Designing a nanobody against a bacterial ParB/Sulfiredoxin domain-containing protein

Target, a ParB/Sulfiredoxin domain-containing protein: MRKQYHFRQVGEDTYIWDVHYLVELSRDFPIEEVLLSDIQELNEAYWFPDTHPTTQQMIEHFQLIQQADLSYPIILSADGRVMDGMHRVAKAKLLDHLTIKAVRFEITPPANFINIDEDDLDYAD

Starting nanobody, numbered sequentially along the chain: EVQLVESGGGLVQPGRSLTLSCAASGFKSRNSVMGWYRQAPGKQRELVAAITSYGTKYADSVKGRFTISRDNAKNSIYLQMNSLRPEDTALYYCAKIRSYRGIKIDLDKVSYWGQGTQVTVSS

Predicted starting complex, target first:
């Protein structure tokens, strides 16, 4: 599994979770069906908050959406925000699904890192 | 290890030009948000110019006179400073600005600084 990170801005700080860690913590959570209409990120500039994407960037995301495997549940924080699986959310939306499989933390786990430079994070496959 | 090394500072007369260089190592500058900041004596460090994959931003005081650019082959950024004024006298720093996928860039959040190169504009 390729190393991936989830980032969230909290006040002045950027909180960083290792997605592999989130998958391990949520392994035995009950899988539930969540309404796509409740997934706030569908109406946000999730991937490109500061800029217009290039055509190449859009193509890269379309390929990831096409390859997404809906059998794996997305991971939601305690407040219902997407911590992992946004390409699966997009695929489910494109297929006109009403719901998506999800696991949800009762308490959002502590971030693995705070404010660590992106180039200092481990992205090795 | 991330390193930023500035060069090209010096003493110049008003109205003249100067080019600052910043060589980056330990990361690829083309994928990063980079900038030039300056600190005049007795003042706070301020943004001069920033460059991202998608564009550039300038402080109002330097618009039209300064140009930031990036040379991906040399892993370097540059600041072309034209029509220099005494008010441009400062220690100029190269910076790697903190950025993350999906998070709005905050130009006040710098991860790494260079040591600085002095620019003095005087008769």
């Amino acid at each position: 599994m390729r190393k991936q990170y989830h980032f969230r801005q909290v006040g002045e700080d950027t909180y960083i979770w290792d997605v592999h860690y989130l998958v391990e913590l949520s392994r035995d959570f009950p899988i539930e069906e969540v309404l796509l209409s409740d997934i706030q990120e569908l109406n946000e500039a999730y991937w490109f908050p500061d800029t217009h994407p290039t055509t190449q960037q859009m193509i890269e995301h379309f390929q990831l959406i096409q390859q997404a495997d809906l059998s794996y549940p997305i991971i939601l924080s305690a407040d219902g925000r997407v911590m992992d699986g946004m390409h699966r959310v997009a695929k489910a939306k494109l297929l006109d699904h009403l719901t998506i499989k999800a696991v949800r933390f009762e308490i959002t786990p502590p971030a693995n890192f705070i404010n660590i430079d992106e180039d200092d994070l481990d992205y090795a496959d | 290890e991330v390193q930023l090394v500035e060069s090209g500072g010096g003493l110049v007369q008003p109205g003249r030009s100067l080019t600052l260089s910043c060589a980056a190592s330990g990361f690829k500058s083309r994928n990063s948000v980079m900038g030039w900041y300056r600190q005049a004596p007795g003042k706070q460090r301020e943004l001069v110019a920033a460059i991202t994959s998608y564009g550039t931003k300038y402080a109002d005081s330097v618009k039209g006179r300064f140009t930031i650019s990036r040379d991906n082959a040399k892993n370097s950024i540059y600041l072309q400073m034209n029509s220099l004024r005494p008010e441009d006298t400062a220690l100029y720093y190269c910076a790697k600005i903190r950025s993350y996928r999906g998070i709005k860039i905050d130009l006040d959040k710098v991860s790494y600084w260079g040591q600085g190169t002095q620019v003095t504009v005087s008769s």

Every structure and outcome here is a computed prediction, untested by experiment.

1. Problem: In the starting binder, our first reference, Asn31 has no steady contact, Ser32 grazes target Asp119, and Gly102 in CDR3 brushes target Tyr46, Trp47 and Pro49. What do N31I, S32R and G102Y do? Solution: Predicted affinity increases, and this design becomes the reference. Tyr102 packs against target Tyr46, Trp47 and His61, Arg32 forms salt bridges with target Glu118 and Asp119, and Ile31 only skims Asp119. Aromatic packing and charge pairing may both help.

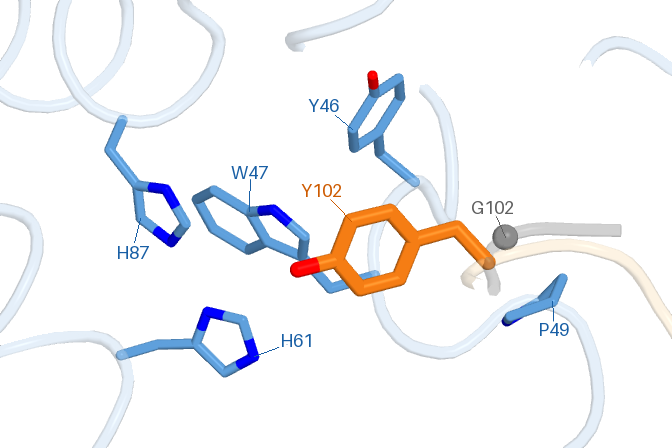
G102Y, with the old residue gray, the new one orange, and target Tyr46, Trp47, Pro49, His61 and His87 blue. In every panel, a dashed line is a polar contact in that particular model; some don't hold up in repeat predictions, and the text doesn't count them.

2. Problem: Binder Ile31 skims target Asp119, Tyr102 rests on the target's aromatic patch, and Ile103 lies along target Phe7, Arg8 and Gln9. How do I31F, Y102G and I103Q fare? Solution: The design scores far below the reference. Gly102 gives up the ring packing, Gln103 keeps only target Phe7, adding a hydrogen bond to its backbone, and Phe31 remains peripheral. Losing nonpolar surface at adjacent positions probably outweighs that bond.

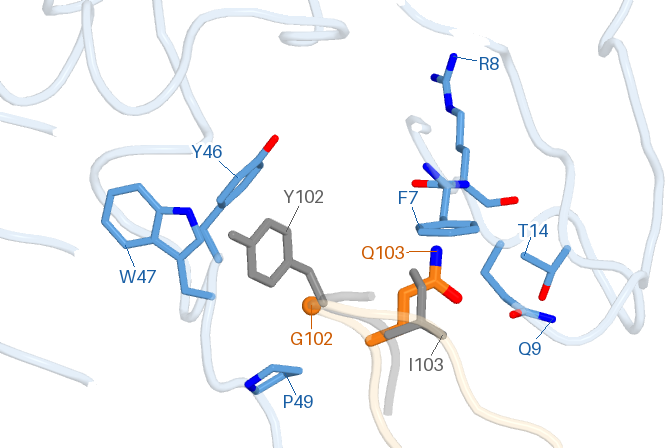
I103Q and Y102G beside target Phe7, Arg8, Gln9, Tyr46 and Trp47.

3. Problem: Binder Arg30 grazes target Asp119, Arg32 pairs with target Glu118 and Asp119, and Tyr54 in CDR2 leans on target Phe48 and Gln57. What follows from R30D, R32P and Y54G? Solution: Predicted affinity is about unchanged, so the reference stays. Asp30 and Gly54 have no lasting contacts, and Pro32 only brushes target Asp119. The lost salt bridges and packing seem dispensable, unless proline compensates by stiffening CDR1.

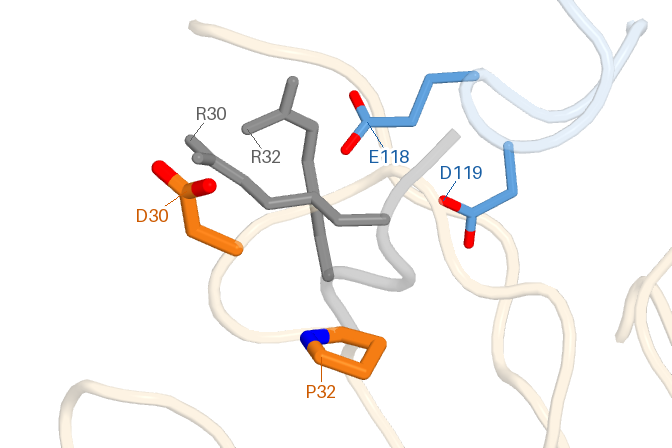
R32P and R30D near target Glu118 and Asp119.

4. Problem: Binder Ile31, in CDR1, makes only glancing contact with target Asp119. Does removing its side chain with I31G matter? Solution: The predicted effect is positive, and the mutation is carried forward. Gly31 has no steady contact, but binder Phe27, Ile105 and Tyr112 gain packing against target Asp119, Asp50 and Asp117, respectively, while some hydrogen bonds involving backbone disappear. Glycine may let the loop settle differently, an indirect benefit.

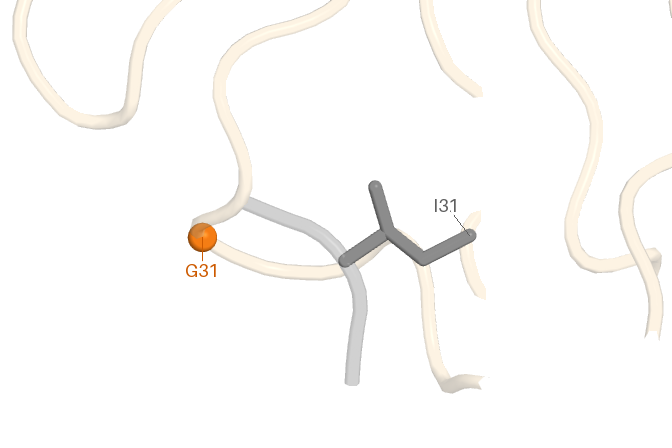
I31G, with the old binder laid onto the new pose and no target residue close enough to draw.

5. Problem: Binder Arg32 still forms salt bridges with target Glu118 and Asp119. What happens with R32Y? Solution: This design is expected to be a weaker binder. Tyr32 finds no stable partner, and binder Phe27 leaves target Asp119 as Lys28 and Ser29 engage it. Lost charge pairing may contribute, but uncharged proline is tolerated in design 3, so the bulky ring may also suit this loop poorly.

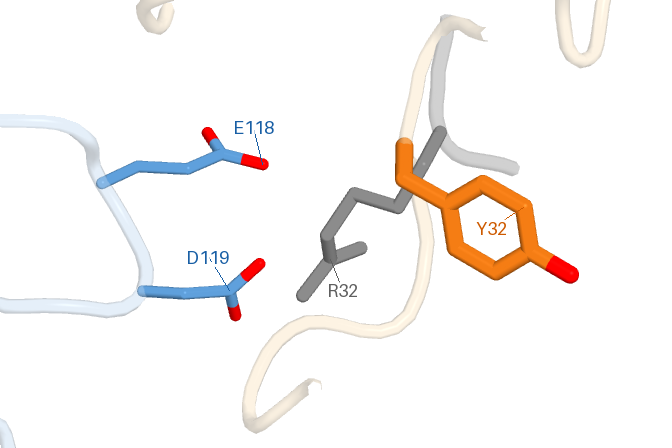
R32Y near target Glu118 and Asp119.

6. Problem: Binder Arg32 pairs with the same target acids, Tyr54 now rests on target Thr51, and Ser99 just reaches target Glu118. What should we expect from R32P, Y54G and S99T? Solution: The design scores above the reference and replaces it. Thr99 packs against target Glu118 and hydrogen-bonds to it, including backbone to backbone, while Pro32 and Gly54 make only faint contacts. Threonine's branched side chain may steady an extended backbone. Design 3 makes S99T the likely contributor, but its background differs and the mutation is not isolated.

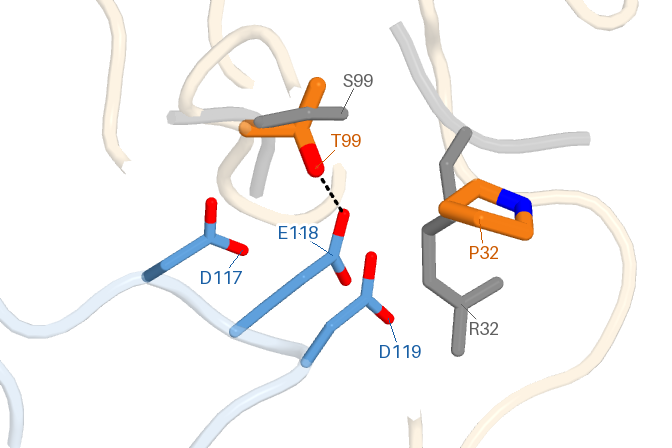
S99T and R32P beside target Asp117, Glu118 and Asp119.

7. Problem: Binder Ser29 hydrogen-bonds to target Asp119, Arg98 lies against target Asp117, and Ile105 holds target Asp50. Where do S29R, R98N and I105Y lead? Solution: Predicted affinity decreases sharply. Each new residue keeps its predecessor's partner, yet binder Thr99 loses its bonds and packing with target Glu118. Removing a positive charge beside this acidic stretch could be responsible, though the other mutations may share the blame.

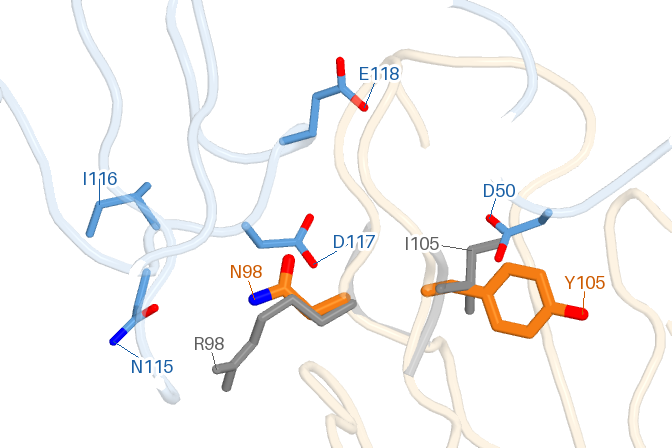
R98N and I105Y with target Asp50, Asn115, Asp117 and Glu118.

8. Problem: Binder Thr52 has no regular contact, Tyr102 covers the target's aromatic patch, and Ile103 spans target Phe7, Arg8 and Gln9. How do T52S, Y102G and I103L compare? Solution: The predicted effect is negative. Ser52 stays uninvolved, Gly102 merely skims the patch, and Leu103 keeps target Phe7 and Arg8 but not Gln9. The drop is milder than in design 2, perhaps because leucine preserves more nonpolar packing than glutamine, though the backgrounds differ.

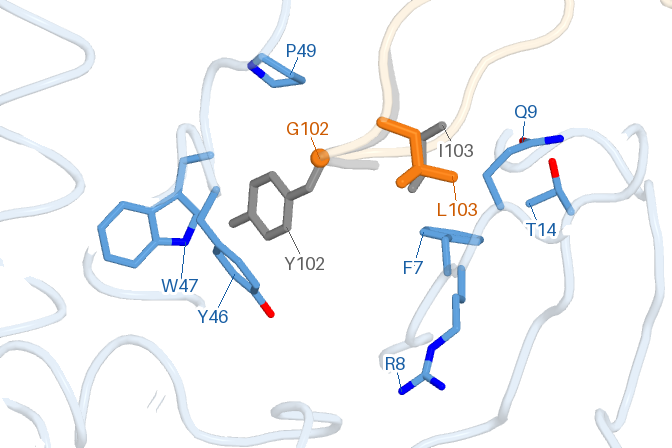
I103L and Y102G beside target Phe7, Arg8, Gln9, Tyr46 and Trp47.

9. Problem: Binder Arg98, in CDR3, sits against target Asp117. What does R98Y do alone? Solution: The design is expected to be a much weaker binder. Tyr98 contacts target Ile116 and Asp117 and bonds to the backbone of target Asn115, but binder Lys96 and Thr99 lose packing with target Asp119 and Glu118. Read with design 7, this suggests that positive charge matters more here than added contacts.

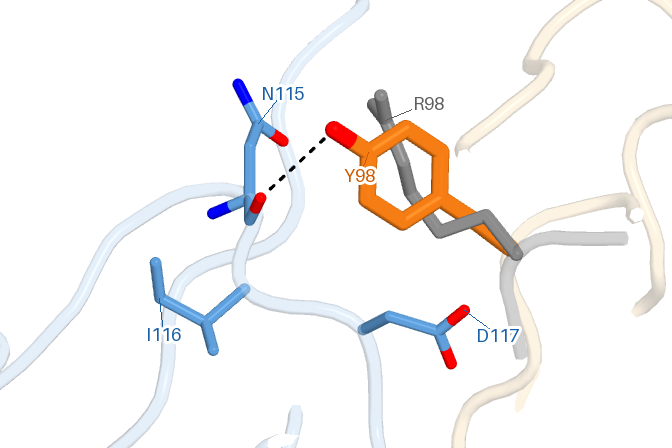
R98Y beside target Asn115, Ile116 and Asp117.

10. Problem: Binder Tyr102 meets target Tyr46, Trp47 and His61, while Lys104 and Ile105 press against target Asp50. What comes of Y102L, K104I and I105N? Solution: It scores far below the reference. The binder cannot be placed reliably, so no new contacts can explain the result. Removing a ring, a positive charge and a nonpolar side chain together plausibly leaves this part of CDR3 unanchored.

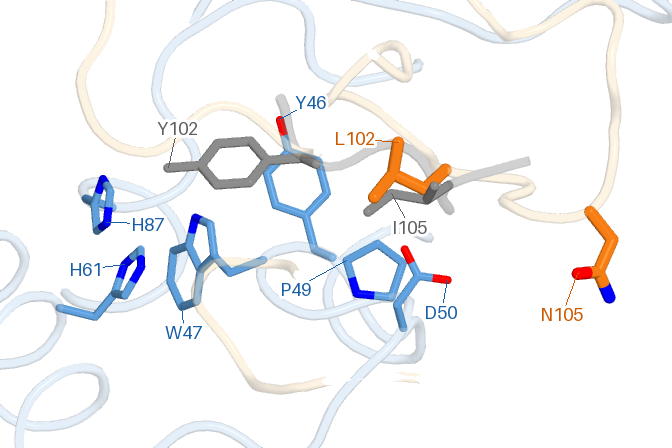
Y102L and I105N laid onto the reference pose, with target Tyr46, Trp47, Asp50 and His61.

11. Problem: Binder Arg30 and Gly31 have no persistent contacts, whereas Tyr102 occupies the target's aromatic patch. How do R30D, G31N and Y102G turn out? Solution: Predicted affinity decreases. Asp30 and Asn31 remain off the interface, and Gly102 hardly reaches the patch. The missing ring is the simplest explanation, although indirect effects from CDR1 remain possible.

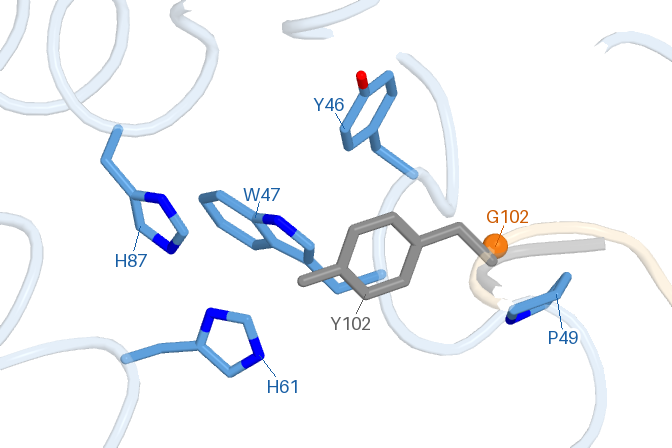
Y102G with target Tyr46, Trp47, Pro49 and His61.

12. Problem: Binder Lys28 brushes target Asp119, Asp120 and Leu121, Ile97 grazes target Asp117, and Tyr100 nestles among target Phe7, Thr14, Ile16, Asn115 and Ile116. What about K28R, I97R and Y100R? Solution: The predicted effect is strongly negative, and no dependable pose emerges. Arginine at 100 would put a charge into a largely nonpolar site, and arginine at 97 might disturb the base of CDR3, but these causes cannot be separated.

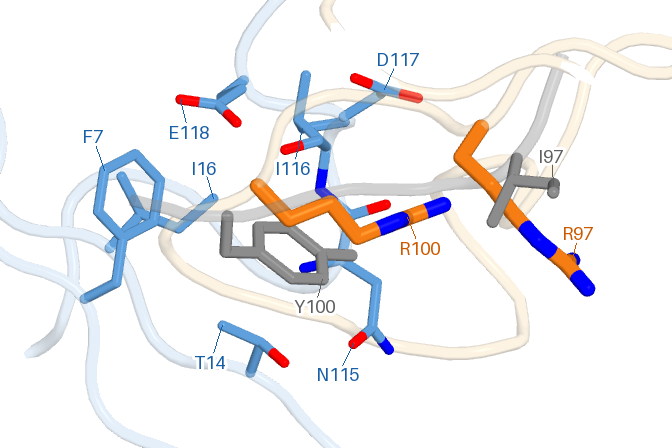
Y100R and I97R laid onto the reference pose, with target Phe7, Thr14, Ile16, Ile116 and Asp117.

13. Problem: Binder Pro32 makes only light contact with target Asp119. Which way does P32H move the prediction? Solution: Predicted affinity decreases greatly. His32 packs against target Asp119 and hydrogen-bonds to it, but binder Ser29 loses its bond to that residue, Lys96 its packing there, and Arg98 shifts from target Asp117 to Asn115. As with tyrosine, an aromatic ring here seems to upset neighboring contacts.

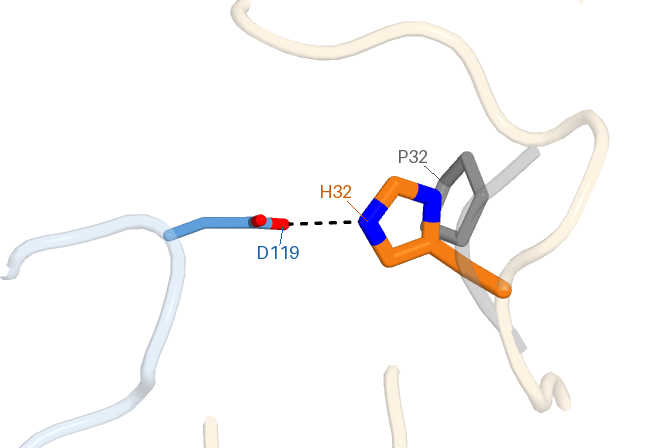
P32H beside target Asp119.

14. Problem: Binder Thr99 bonds to target Glu118, Tyr102 lies on the target's aromatic patch, and Tyr112 bonds to target Asp120. What results from T99R, Y102W and Y112D? Solution: A much weaker binder is expected. Trp102 keeps the patch and adds target His87, but Arg99 lacks threonine's hydrogen bonds and Asp112 disengages. Those losses, plus a negative charge near an acidic surface, probably dominate, leaving tryptophan's own value unknown.

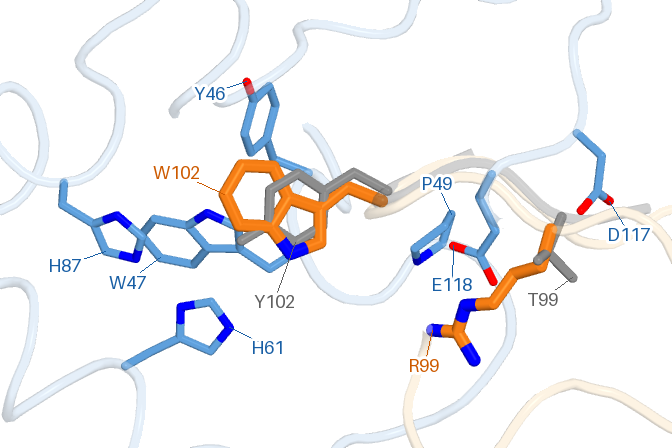
Y102W and T99R with target Tyr46, Trp47, His61, His87 and Glu118.

15. Problem: Binder Tyr102 packs against target Tyr46, Trp47 and His61. What does Y102G do by itself? Solution: The design scores below the reference. Gly102 only grazes target Tyr46 and Pro49, and binder Thr99 loses packing with target Glu118. This isolates the tyrosine's benefit, which likely comes from ring against ring packing and could account for designs 8 and 11.

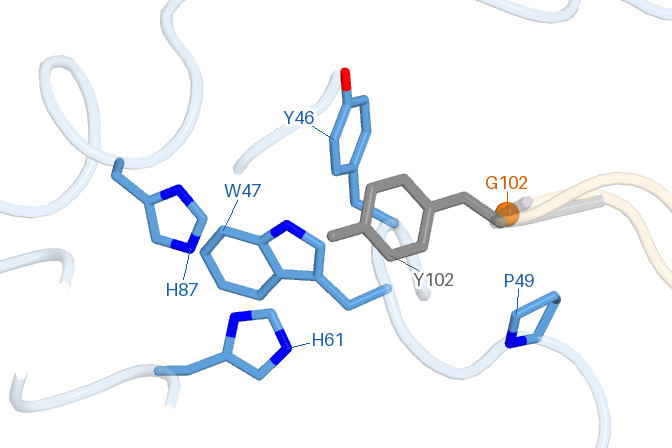
Y102G facing target Tyr46, Trp47, Pro49, His61 and His87.

16. Problem: Binder Tyr102 contacts the same target rings, Lys104 lies against target Asp50, and Ser111 hydrogen-bonds to target Asp117. How do Y102E, K104F and S111R perform? Solution: Predicted affinity decreases steeply, and the pose is too uncertain to read contacts from. Glutamate probably suits the aromatic patch poorly, phenylalanine removes a charge beside an acid, and arginine may crowd the serine's site.

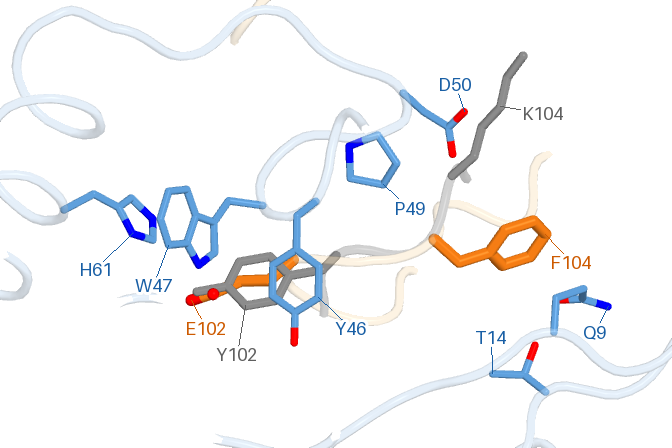
Y102E and K104F laid onto the reference pose, with target Tyr46, Trp47, Asp50 and His61.

17. Problem: Binder Arg101, in CDR3, rests against target Phe7. What is the effect of R101Y? Solution: The predicted effect is negative and large. Tyr101 still meets target Phe7, so the local contacts do not explain it. Binder Thr99 loses its backbone bond and packing with target Glu118 while CDR1 gains contacts with target Asp119, which hints at an unfavorable shift in pose.

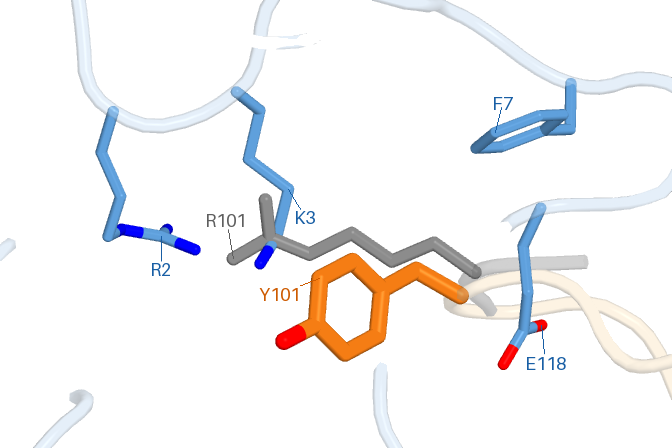
R101Y with target Arg2, Lys3, Phe7 and Glu118.

18. Problem: Binder Tyr100 touches target Phe7, Thr14, Ile16, Asn115 and Ile116, and bonds to the Asn115 backbone. What does Y100I change? Solution: The design scores far below the reference. Ile100 reaches only target Phe7 and Thr14, and that hydrogen bond disappears. Being hydrophobic is apparently insufficient: this site seems to need tyrosine's reach to span the target's strands and adjacent loop.

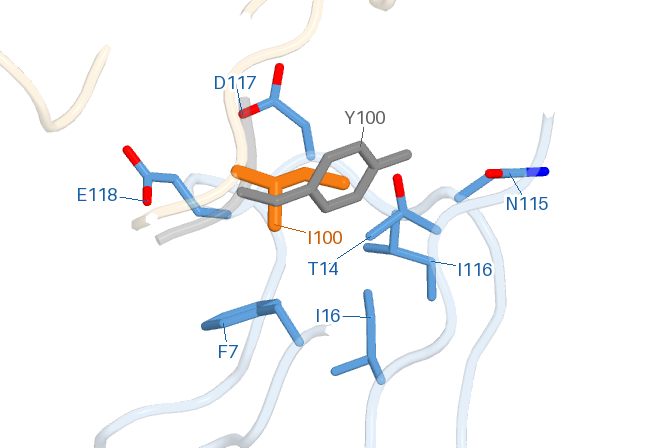
Y100I among target Phe7, Thr14, Ile16, Asn115 and Ile116.

The best overall is design 6, which carries N31G, S32P, Y54G, S99T and G102Y relative to the start. Its modelled interface is confident, and it is expected to be a much stronger binder than the starting nanobody.

Final sequence: EVQLVESGGGLVQPGRSLTLSCAASGFKSRGPVMGWYRQAPGKQRELVAAITSGGTKYADSVKGRFTISRDNAKNSIYLQMNSLRPEDTALYYCAKIRTYRYIKIDLDKVSYWGQGTQVTVSS

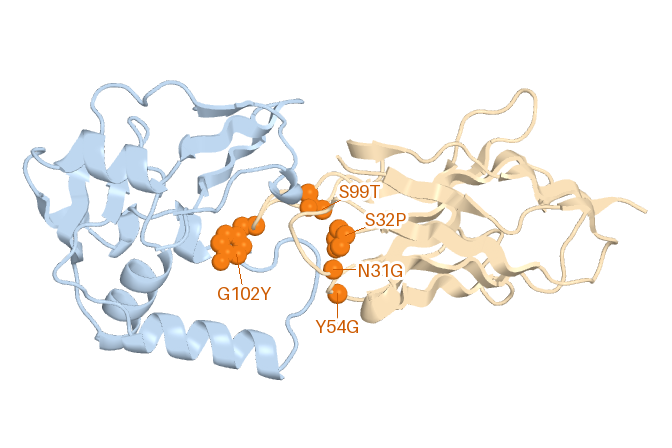
The final complex, with the target pale blue, the binder pale orange and side chains that differ from the start as orange spheres.

What, then, does this target want? The predictions favor an interface carried by CDR3, with Tyr100 spanning the site around target Phe7 and Ile116, and Tyr102 covering target Tyr46, Trp47 and His61. They favor keeping binder Arg101 on target Phe7 and Arg98 beside target Asp117. Combined mutations suggest, less firmly, threonine at 99, isoleucine at 103, and Lys104 and Ile105 against target Asp50. The target's acidic stretch from Asp117 to Asp120 is met by positive or hydrogen-bonding side chains, including binder Lys96, Ser111 and Tyr112.

In CDR1, the predictions favor glycine at 31 and accept proline or arginine at 32. They disfavor aromatic rings at 32, tyrosine in place of the arginines at 98 and 101, and trimming Tyr100 to isoleucine or Tyr102 to glycine. A new contact appears to be worth little when it displaces those of its neighbors.